The target is a TrmH family RNA methyltransferase from Marivirga.

Target sequence: MEELQKQHQDVVNSEHNKPLVIIAENLRTPENVGMVLRVAEAFAVKKVYFTGPHGIDLTTKVKRASRNTYQKIDFSFSESTLIVLEDLIKQQYEVVALEITKESIPVQEFSFADYAKVALVIGSERKGISEASLLEIPHSVHISLFGNNSSINVVSALSIALYEILRGN

Starting binder sequence: MKTVTVDLTVLGTKFTFEKEQRDKRRAVVVEVPDSAGAEKPSDISAIVTVNGKEVEITDLSLVKRKNLDGDDVIAIIIQIKPANN

Co-folded model of the target and the binder:
Amino acid sequence: MEELQKQHQDVVNSEHNKPLVIIAENLRTPENVGMVLRVAEAFAVKKVYFTGPHGIDLTTKVKRASRNTYQKIDFSFSESTLIVLEDLIKQQYEVVALEITKESIPVQEFSFADYAKVALVIGSERKGISEASLLEIPHSVHISLFGNNSSINVVSALSIALYEILRGN
Amino acid sequence: MKTVTVDLTVLGTKFTFEKEQRDKRRAVVVEVPDSAGAEKPSDISAIVTVNGKEVEITDLSLVKRKNLDGDDVIAIIIQIKPANN
Repeated sequence: MEELQKQHQDVVNSEHNKPLVIIAENLRTPENVGMVLRVAEAFAVKKVYFTGPHGIDLTTKVKRASRNTYQKIDFSFSESTLIVLEDLIKQQYEVVALEITKESIPVQEFSFADYAKVALVIGSERKGISEASLLEIPHSVHISLFGNNSSINVVSALSIALYEILRGN
Repeated sequence: MKTVTVDLTVLGTKFTFEKEQRDKRRAVVVEVPDSAGAEKPSDISAIVTVNGKEVEITDLSLVKRKNLDGDDVIAIIIQIKPANN
């Protein structure tokens, strides 16, 4: 009987060359922090910036939630989202917020292929991206939802956005 | 786009910056060498002009860090009144 599922050692992942970074503003839950790292590694994101005044602690919970992918992805912490945004603008990243705003468009309608380098900003679990940061970001995209709930988990939204950004590679 | 000029005095030393930013931005970030010696916002005096007109500063903060070139700098974050009136 032929086995239908591939074993992990037989899987060959695709490659892409699009420089892509994540800014995770005020993300505090260890599970979400670890999952951002895991998802970022899975999509070959270049770097993750965790921003905000509280910092992150690389606890056992964070390491477990990442399935140890935290060792394979570049990441850093900054107290100030605004400084990270300034640095990325100097490096010619196009900055896009993943947030429902009055000006946001569905993620599939944004032309990511027009930009060589993309920085995607996600916000905290409860409050999203701060107003101070949103004012500094030229574009907003959202995940269109069709149920009764107006939001989904921030890491779930991130995974959908990363897939859309990279689907043409 | 708007033209922003920042004139800083940091413990008696003067620095001038000019940059262009989107009209909606309320934050201006500039850097001085760590040797300028500022430790707190009161060590810094700033004047910001937008398209040649002085604007009100609503907040000023600083962060010591290494910049993209690896130099020790003081990053100065200046919040201004909404530029879109």

All structures and outcomes here are computed, with each mutation's effect inferred from a predicted interface rather than measured.

## Position 84

True or false: mutating the binder's asparagine 84 to leucine changes binding very little? False; predicted binding deteriorates sharply. Asn84 sits in a loop with no stable hold on the target, so contacts do not explain why the mutant cannot be placed reliably.

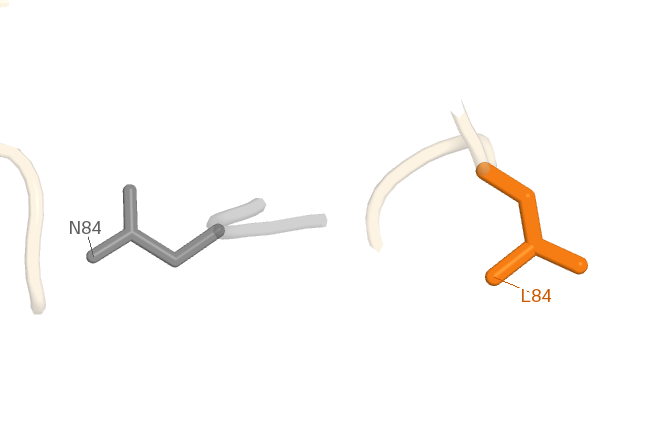
Asparagine 84 to leucine, overlaid on the earlier pose, with the old side chain gray, the new one orange and no target residue (blue in close-ups) near enough to draw. Throughout, dashed lines are the polar contacts of just the one model drawn; the text follows the consensus of the predictions, so the two can differ.

## Position 22

Is the arginine 22 to tyrosine mutant likely to gain or lose affinity? Likely to lose a great deal. From its loop, Arg22 hydrogen-bonds to the backbone of target Leu135 and Glu136 and rests against Pro138. A rigid, neutral ring probably cannot reproduce those bonds.

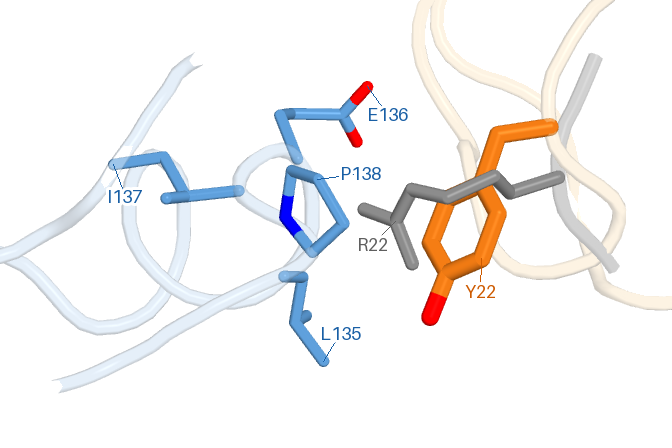
Arginine 22 to tyrosine beside target Leu135, Glu136 and Pro138.

## Positions 22, 31 and 63

What should we expect from arginine 22 to methionine, glutamate 31 to lysine and valine 63 to arginine? Binding is likely much impaired. Lys31 could relieve repulsion from target Asp87, but Met22 cannot supply arginine's hydrogen bonds, and Arg63 brings charge to a strand position touching the target's nonpolar Ile83. We cannot separate these effects.

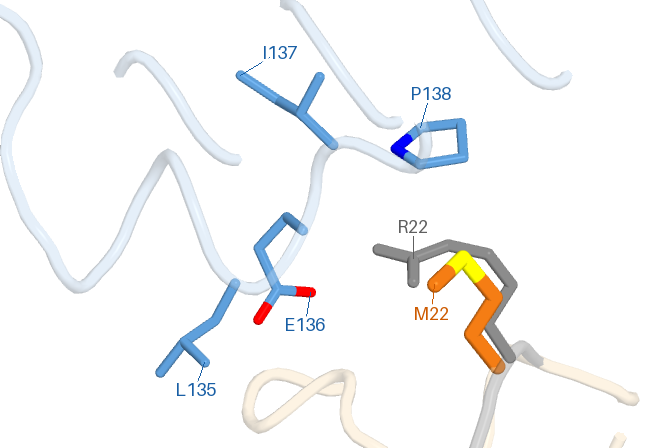
Arginine 22 to methionine, overlaid on the earlier pose, near target Leu135, Glu136 and Pro138.

## Position 24

How would you describe the impact of lysine 24 to arginine? Negative, most likely. Lys24, in the same loop as Arg22, forms a salt bridge with target Glu103. Arginine keeps the charge, yet the mutant's placement becomes uncertain, for reasons the contacts leave open.

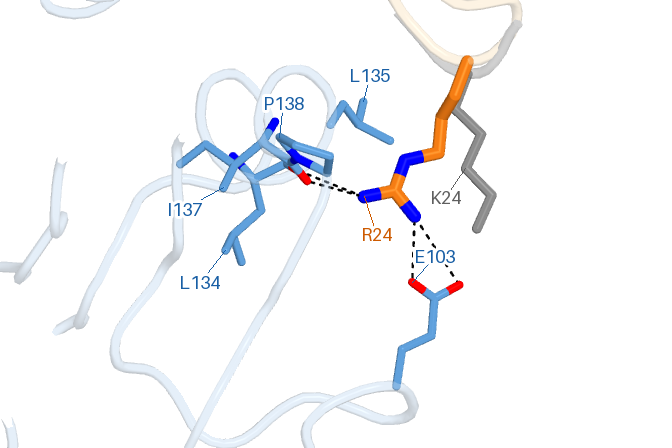
Lysine 24 to arginine near target Glu103, Leu135 and Pro138.

## Positions 19, 29 and 75

What happens with lysine 19 to arginine, valine 29 to methionine and alanine 75 to aspartate? Binding likely goes far down. All three are strand positions: Lys19 pairs with target Glu86, Val29 leans on that glutamate, and Ala75 meets Ile83. Aspartate may be unwelcome against a nonpolar side chain on an acidic helix, but any of the three could be responsible.

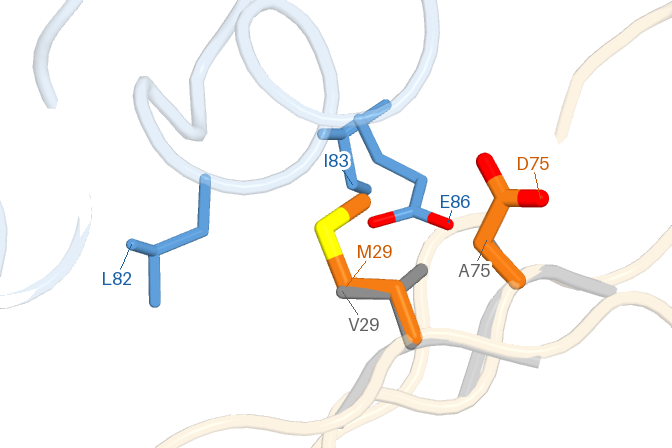
Valine 29 to methionine and alanine 75 to aspartate, overlaid on the earlier pose, with target Leu82, Ile83 and Glu86.

## Leucine at 27

True or false: alanine 27 to leucine makes little difference? False; predicted binding falls steeply. Ala27, on a strand, nestles against target Leu82 and Glu136, and its backbone hydrogen-bonds to Glu136. So close an approach may leave no room for leucine.

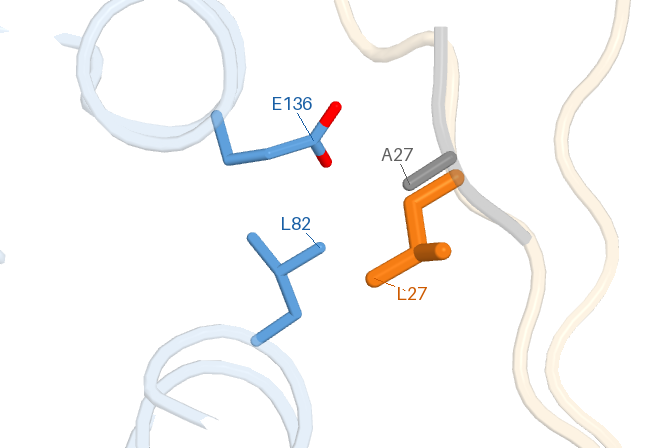
Alanine 27 to leucine beside target Leu82 and Glu136.

## Arginine at 27

Would alanine 27 to arginine gain or lose affinity? It is predicted to lose heavily, with no dependable binding arrangement. A positive charge might seem suited to target Glu136, but the long side chain probably meets the same lack of space as leucine.

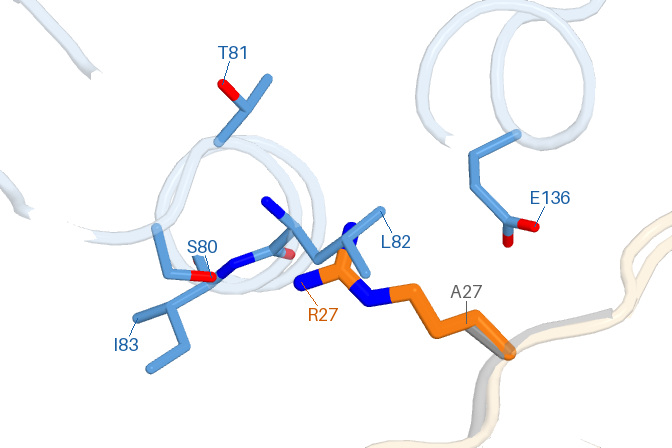
Alanine 27 to arginine, overlaid on the earlier pose, near target Leu82, Ile83 and Glu136.

## Positions 22, 27 and 65

What outcome do you expect from arginine 22 to valine, alanine 27 to tyrosine and arginine 65 to tyrosine? Likely far weaker binding. Valine lacks Arg22's hydrogen-bonding group, and Tyr27 adds bulk. Arg65, on a strand, lies against target Ile83 and forms a salt bridge with Asp87, which tyrosine cannot do. Each is a plausible cost.

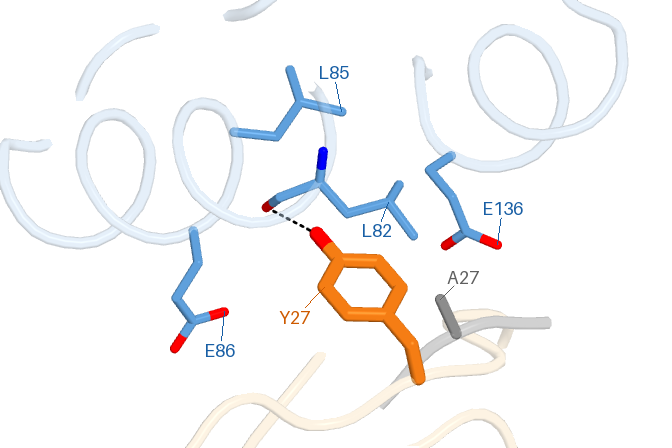
Alanine 27 to tyrosine among target Leu82, Leu85, Glu86 and Glu136.

## Position 25

What is the impact of arginine 25 to glycine? Positive, most likely, and this mutant becomes the working design. Arg25 reaches from the loop to form salt bridges with target Glu86 and Glu136, whereas Gly25 only grazes Leu135 and Glu136. Binder Arg22 also loses its bond to the Glu136 backbone, while Val29 gains contact with target Leu82. Perhaps the binder settles differently, though the contacts hardly account for the gain.

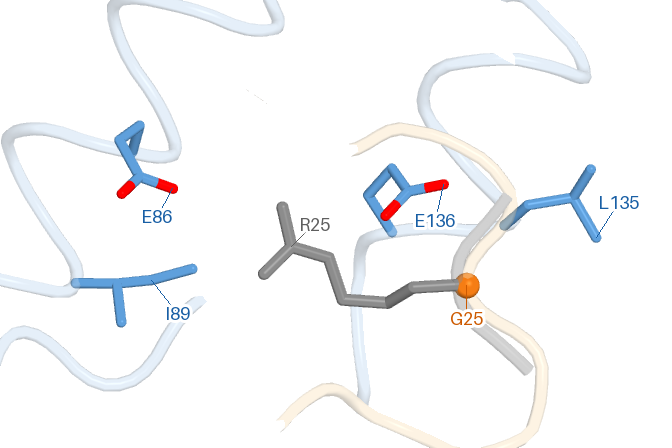
Arginine 25 to glycine near target Glu86, Leu135 and Glu136.

## Position 29

What happens to binding with valine 29 to isoleucine? It likely goes up, and we carry Ile29 forward. Valine touches target Leu82 and Glu86, and isoleucine reaches Ile83 as well. The extra carbon seems to cover this nonpolar patch better while keeping a branched shape that suits a strand. Binder Glu31 also no longer sits close to the like-charged target Asp87.

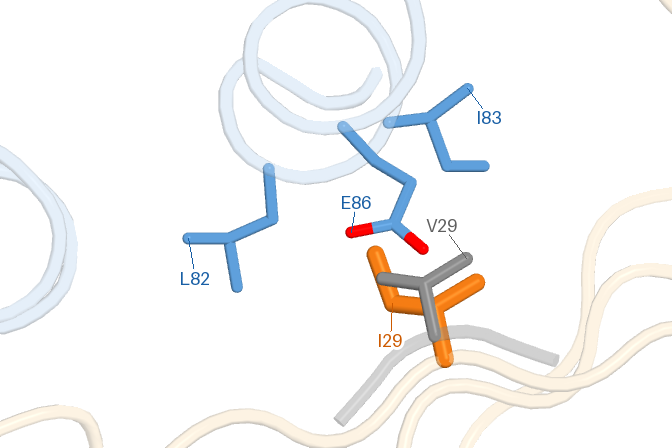
Valine 29 to isoleucine against target Leu82, Ile83 and Glu86.

## Positions 25, 34 and 36

True or false: glycine 25 to arginine, aspartate 34 to glutamate and alanine 36 to methionine together change binding very little? True, by prediction, so the working design stays. Arg25 recovers its salt bridges to target Glu86 and Glu136, while loop positions 34 and 36 make no lasting contact before or after. Those bridges apparently bring little net benefit here.

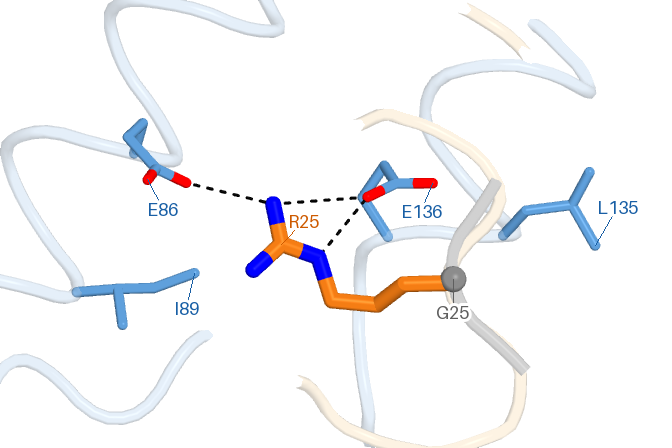
Glycine 25 to arginine near target Glu86, Ile89 and Glu136.

## Position 22 revisited

With Gly25 and Ile29 in place, does arginine 22 to tyrosine gain or lose affinity? It likely loses a lot. In the working design, Arg22 bonds to the backbone of target Leu135 and touches Pro138. The mutant again has no trustworthy placement, suggesting that arginine's reach and hydrogen bonding still matter.

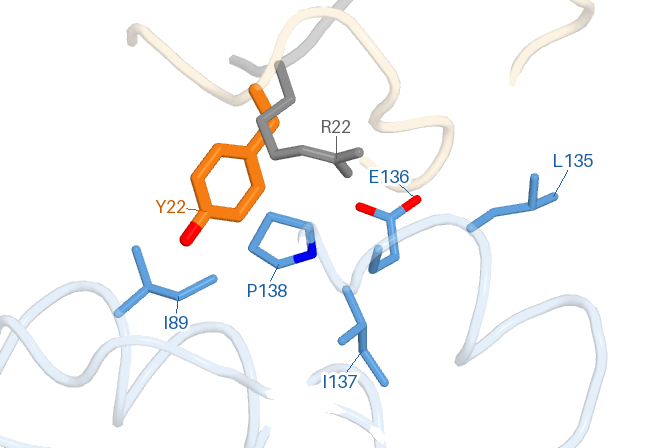
Arginine 22 to tyrosine near target Ile89, Leu135 and Pro138.

## Position 19

What do you expect from lysine 19 to glutamate? Binding is likely severely impaired relative to the working design. Lys19 forms a salt bridge with target Glu86, and reversing the charge presumably turns that attraction into repulsion.

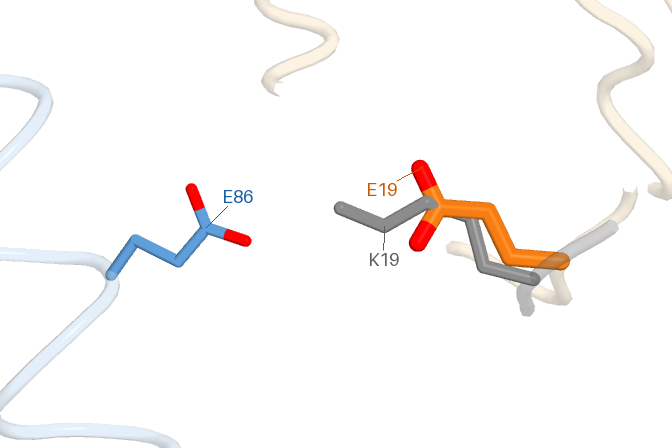
Lysine 19 to glutamate with target Glu86.

## Glycine at 27

How would you describe the impact of alanine 27 to glycine? Strongly negative, most likely. Glycine removes the methyl group that meets target Leu82 and Glu136, and may loosen the backbone that bonds to Glu136. With larger residues also faring badly, alanine appears to be the size that fits.

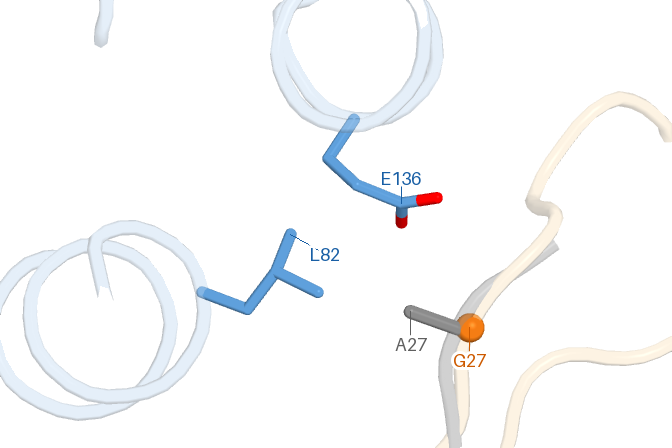
Alanine 27 to glycine, overlaid on the earlier pose, beside target Leu82 and Glu136.

## Positions 24, 25 and 36

What happens with lysine 24 to tyrosine, glycine 25 to arginine and alanine 36 to methionine? Binding likely goes up, and all three join the working design. Tyr24 trades the salt bridge with target Glu103 for packing against Glu136 and Pro138; aromatic rings often sit well on proline. Arg25 bridges Glu86 and Glu136 and touches target Ile89, while Met36 has no consistent contact.

The neighbors adjust too. Binder Arg22 leaves Leu135 and Pro138 for a salt bridge with target Glu94, and binder Ile77 and Gln79 meet target Leu82 as Ala27 loses it. The earlier, neutral mutant with Arg25 and Met36 points toward Tyr24, but it also carried Glu34, so the credit remains uncertain.

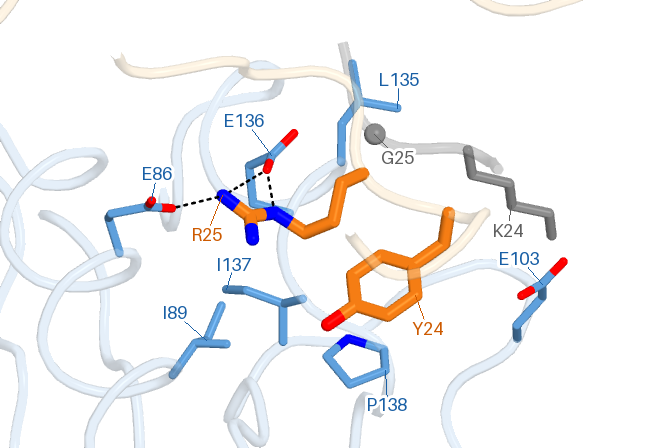
Lysine 24 to tyrosine and glycine 25 to arginine among target Glu86, Ile89, Glu103, Glu136 and Pro138.

## Positions 24, 29 and 77

True or false: tyrosine 24 to lysine, isoleucine 29 to valine and isoleucine 77 to valine leave binding much the same? False; predicted binding deteriorates. Lys24 returns to target Glu103, and Arg22 abandons Glu94 for Glu136 and Pro138. Val29 loses target Leu82 and Ile83, although Val77, on another strand, keeps both. Reduced packing may explain the decline, but no mutation is isolated.

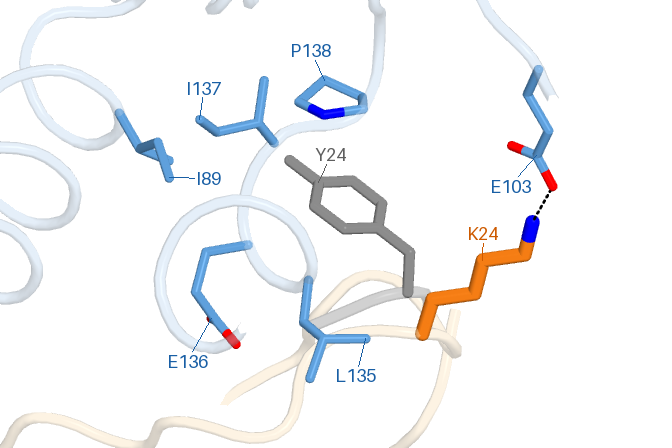
Tyrosine 24 to lysine near target Glu103, Glu136 and Pro138.

## Positions 22, 62 and 75

Is affinity gained or lost with arginine 22 to methionine, leucine 62 to arginine and alanine 75 to arginine? Likely lost, by a wide margin. Methionine cannot keep the salt bridge to target Glu94. On the strands, Leu62 only brushes target Glu79 and Ala75 only brushes Ile83, and arginines there might crowd the interface. The blame cannot be divided.

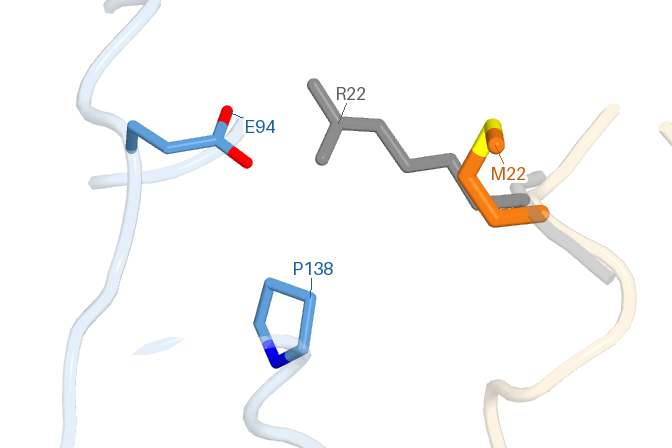
Arginine 22 to methionine, overlaid on the earlier pose, near target Glu94 and Pro138.

## What the target wants

The best design overall carries Tyr24, Ile29 and Met36, with Arg25 restored. Its modelled interface is confident, and its predicted binding is far better than at the start.

Final binder sequence: MKTVTVDLTVLGTKFTFEKEQRDYRRAVIVEVPDSMGAEKPSDISAIVTVNGKEVEITDLSLVKRKNLDGDDVIAIIIQIKPANN

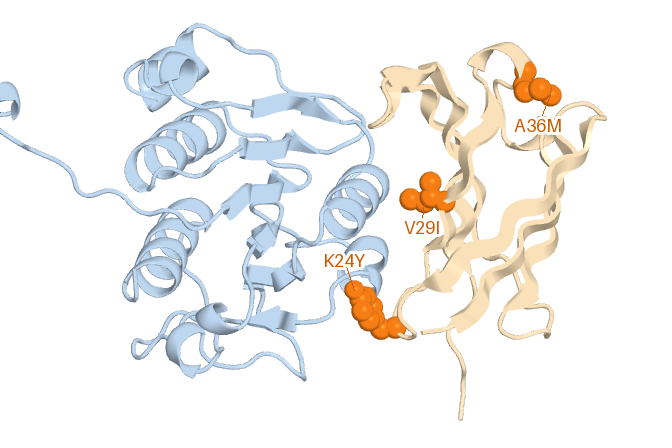
The final complex, target pale blue and binder pale orange, with side chains that differ from the start as orange spheres.

The predictions favor a nonpolar center bordered by positive charges. Binder Ile29 and Ile77 cover target Leu82 and Ile83. Around them, Lys19 pairs with target Glu86, Arg22 with Glu94 and Arg65 with Asp87, though Arg65 is never tested alone. Arg25 bridges Glu86 and Glu136 but appears dispensable in at least one setting.

Along the target's stretch from Leu135 to Pro138, the predictions favor backbone hydrogen bonds from binder Arg26 and Ala27 to Glu136, and probably an aromatic ring at position 24 against Pro138. They argue against an acid at binder position 19, replacing Arg22, arginine at 24, leucine at 84, and anything larger or smaller than alanine at 27.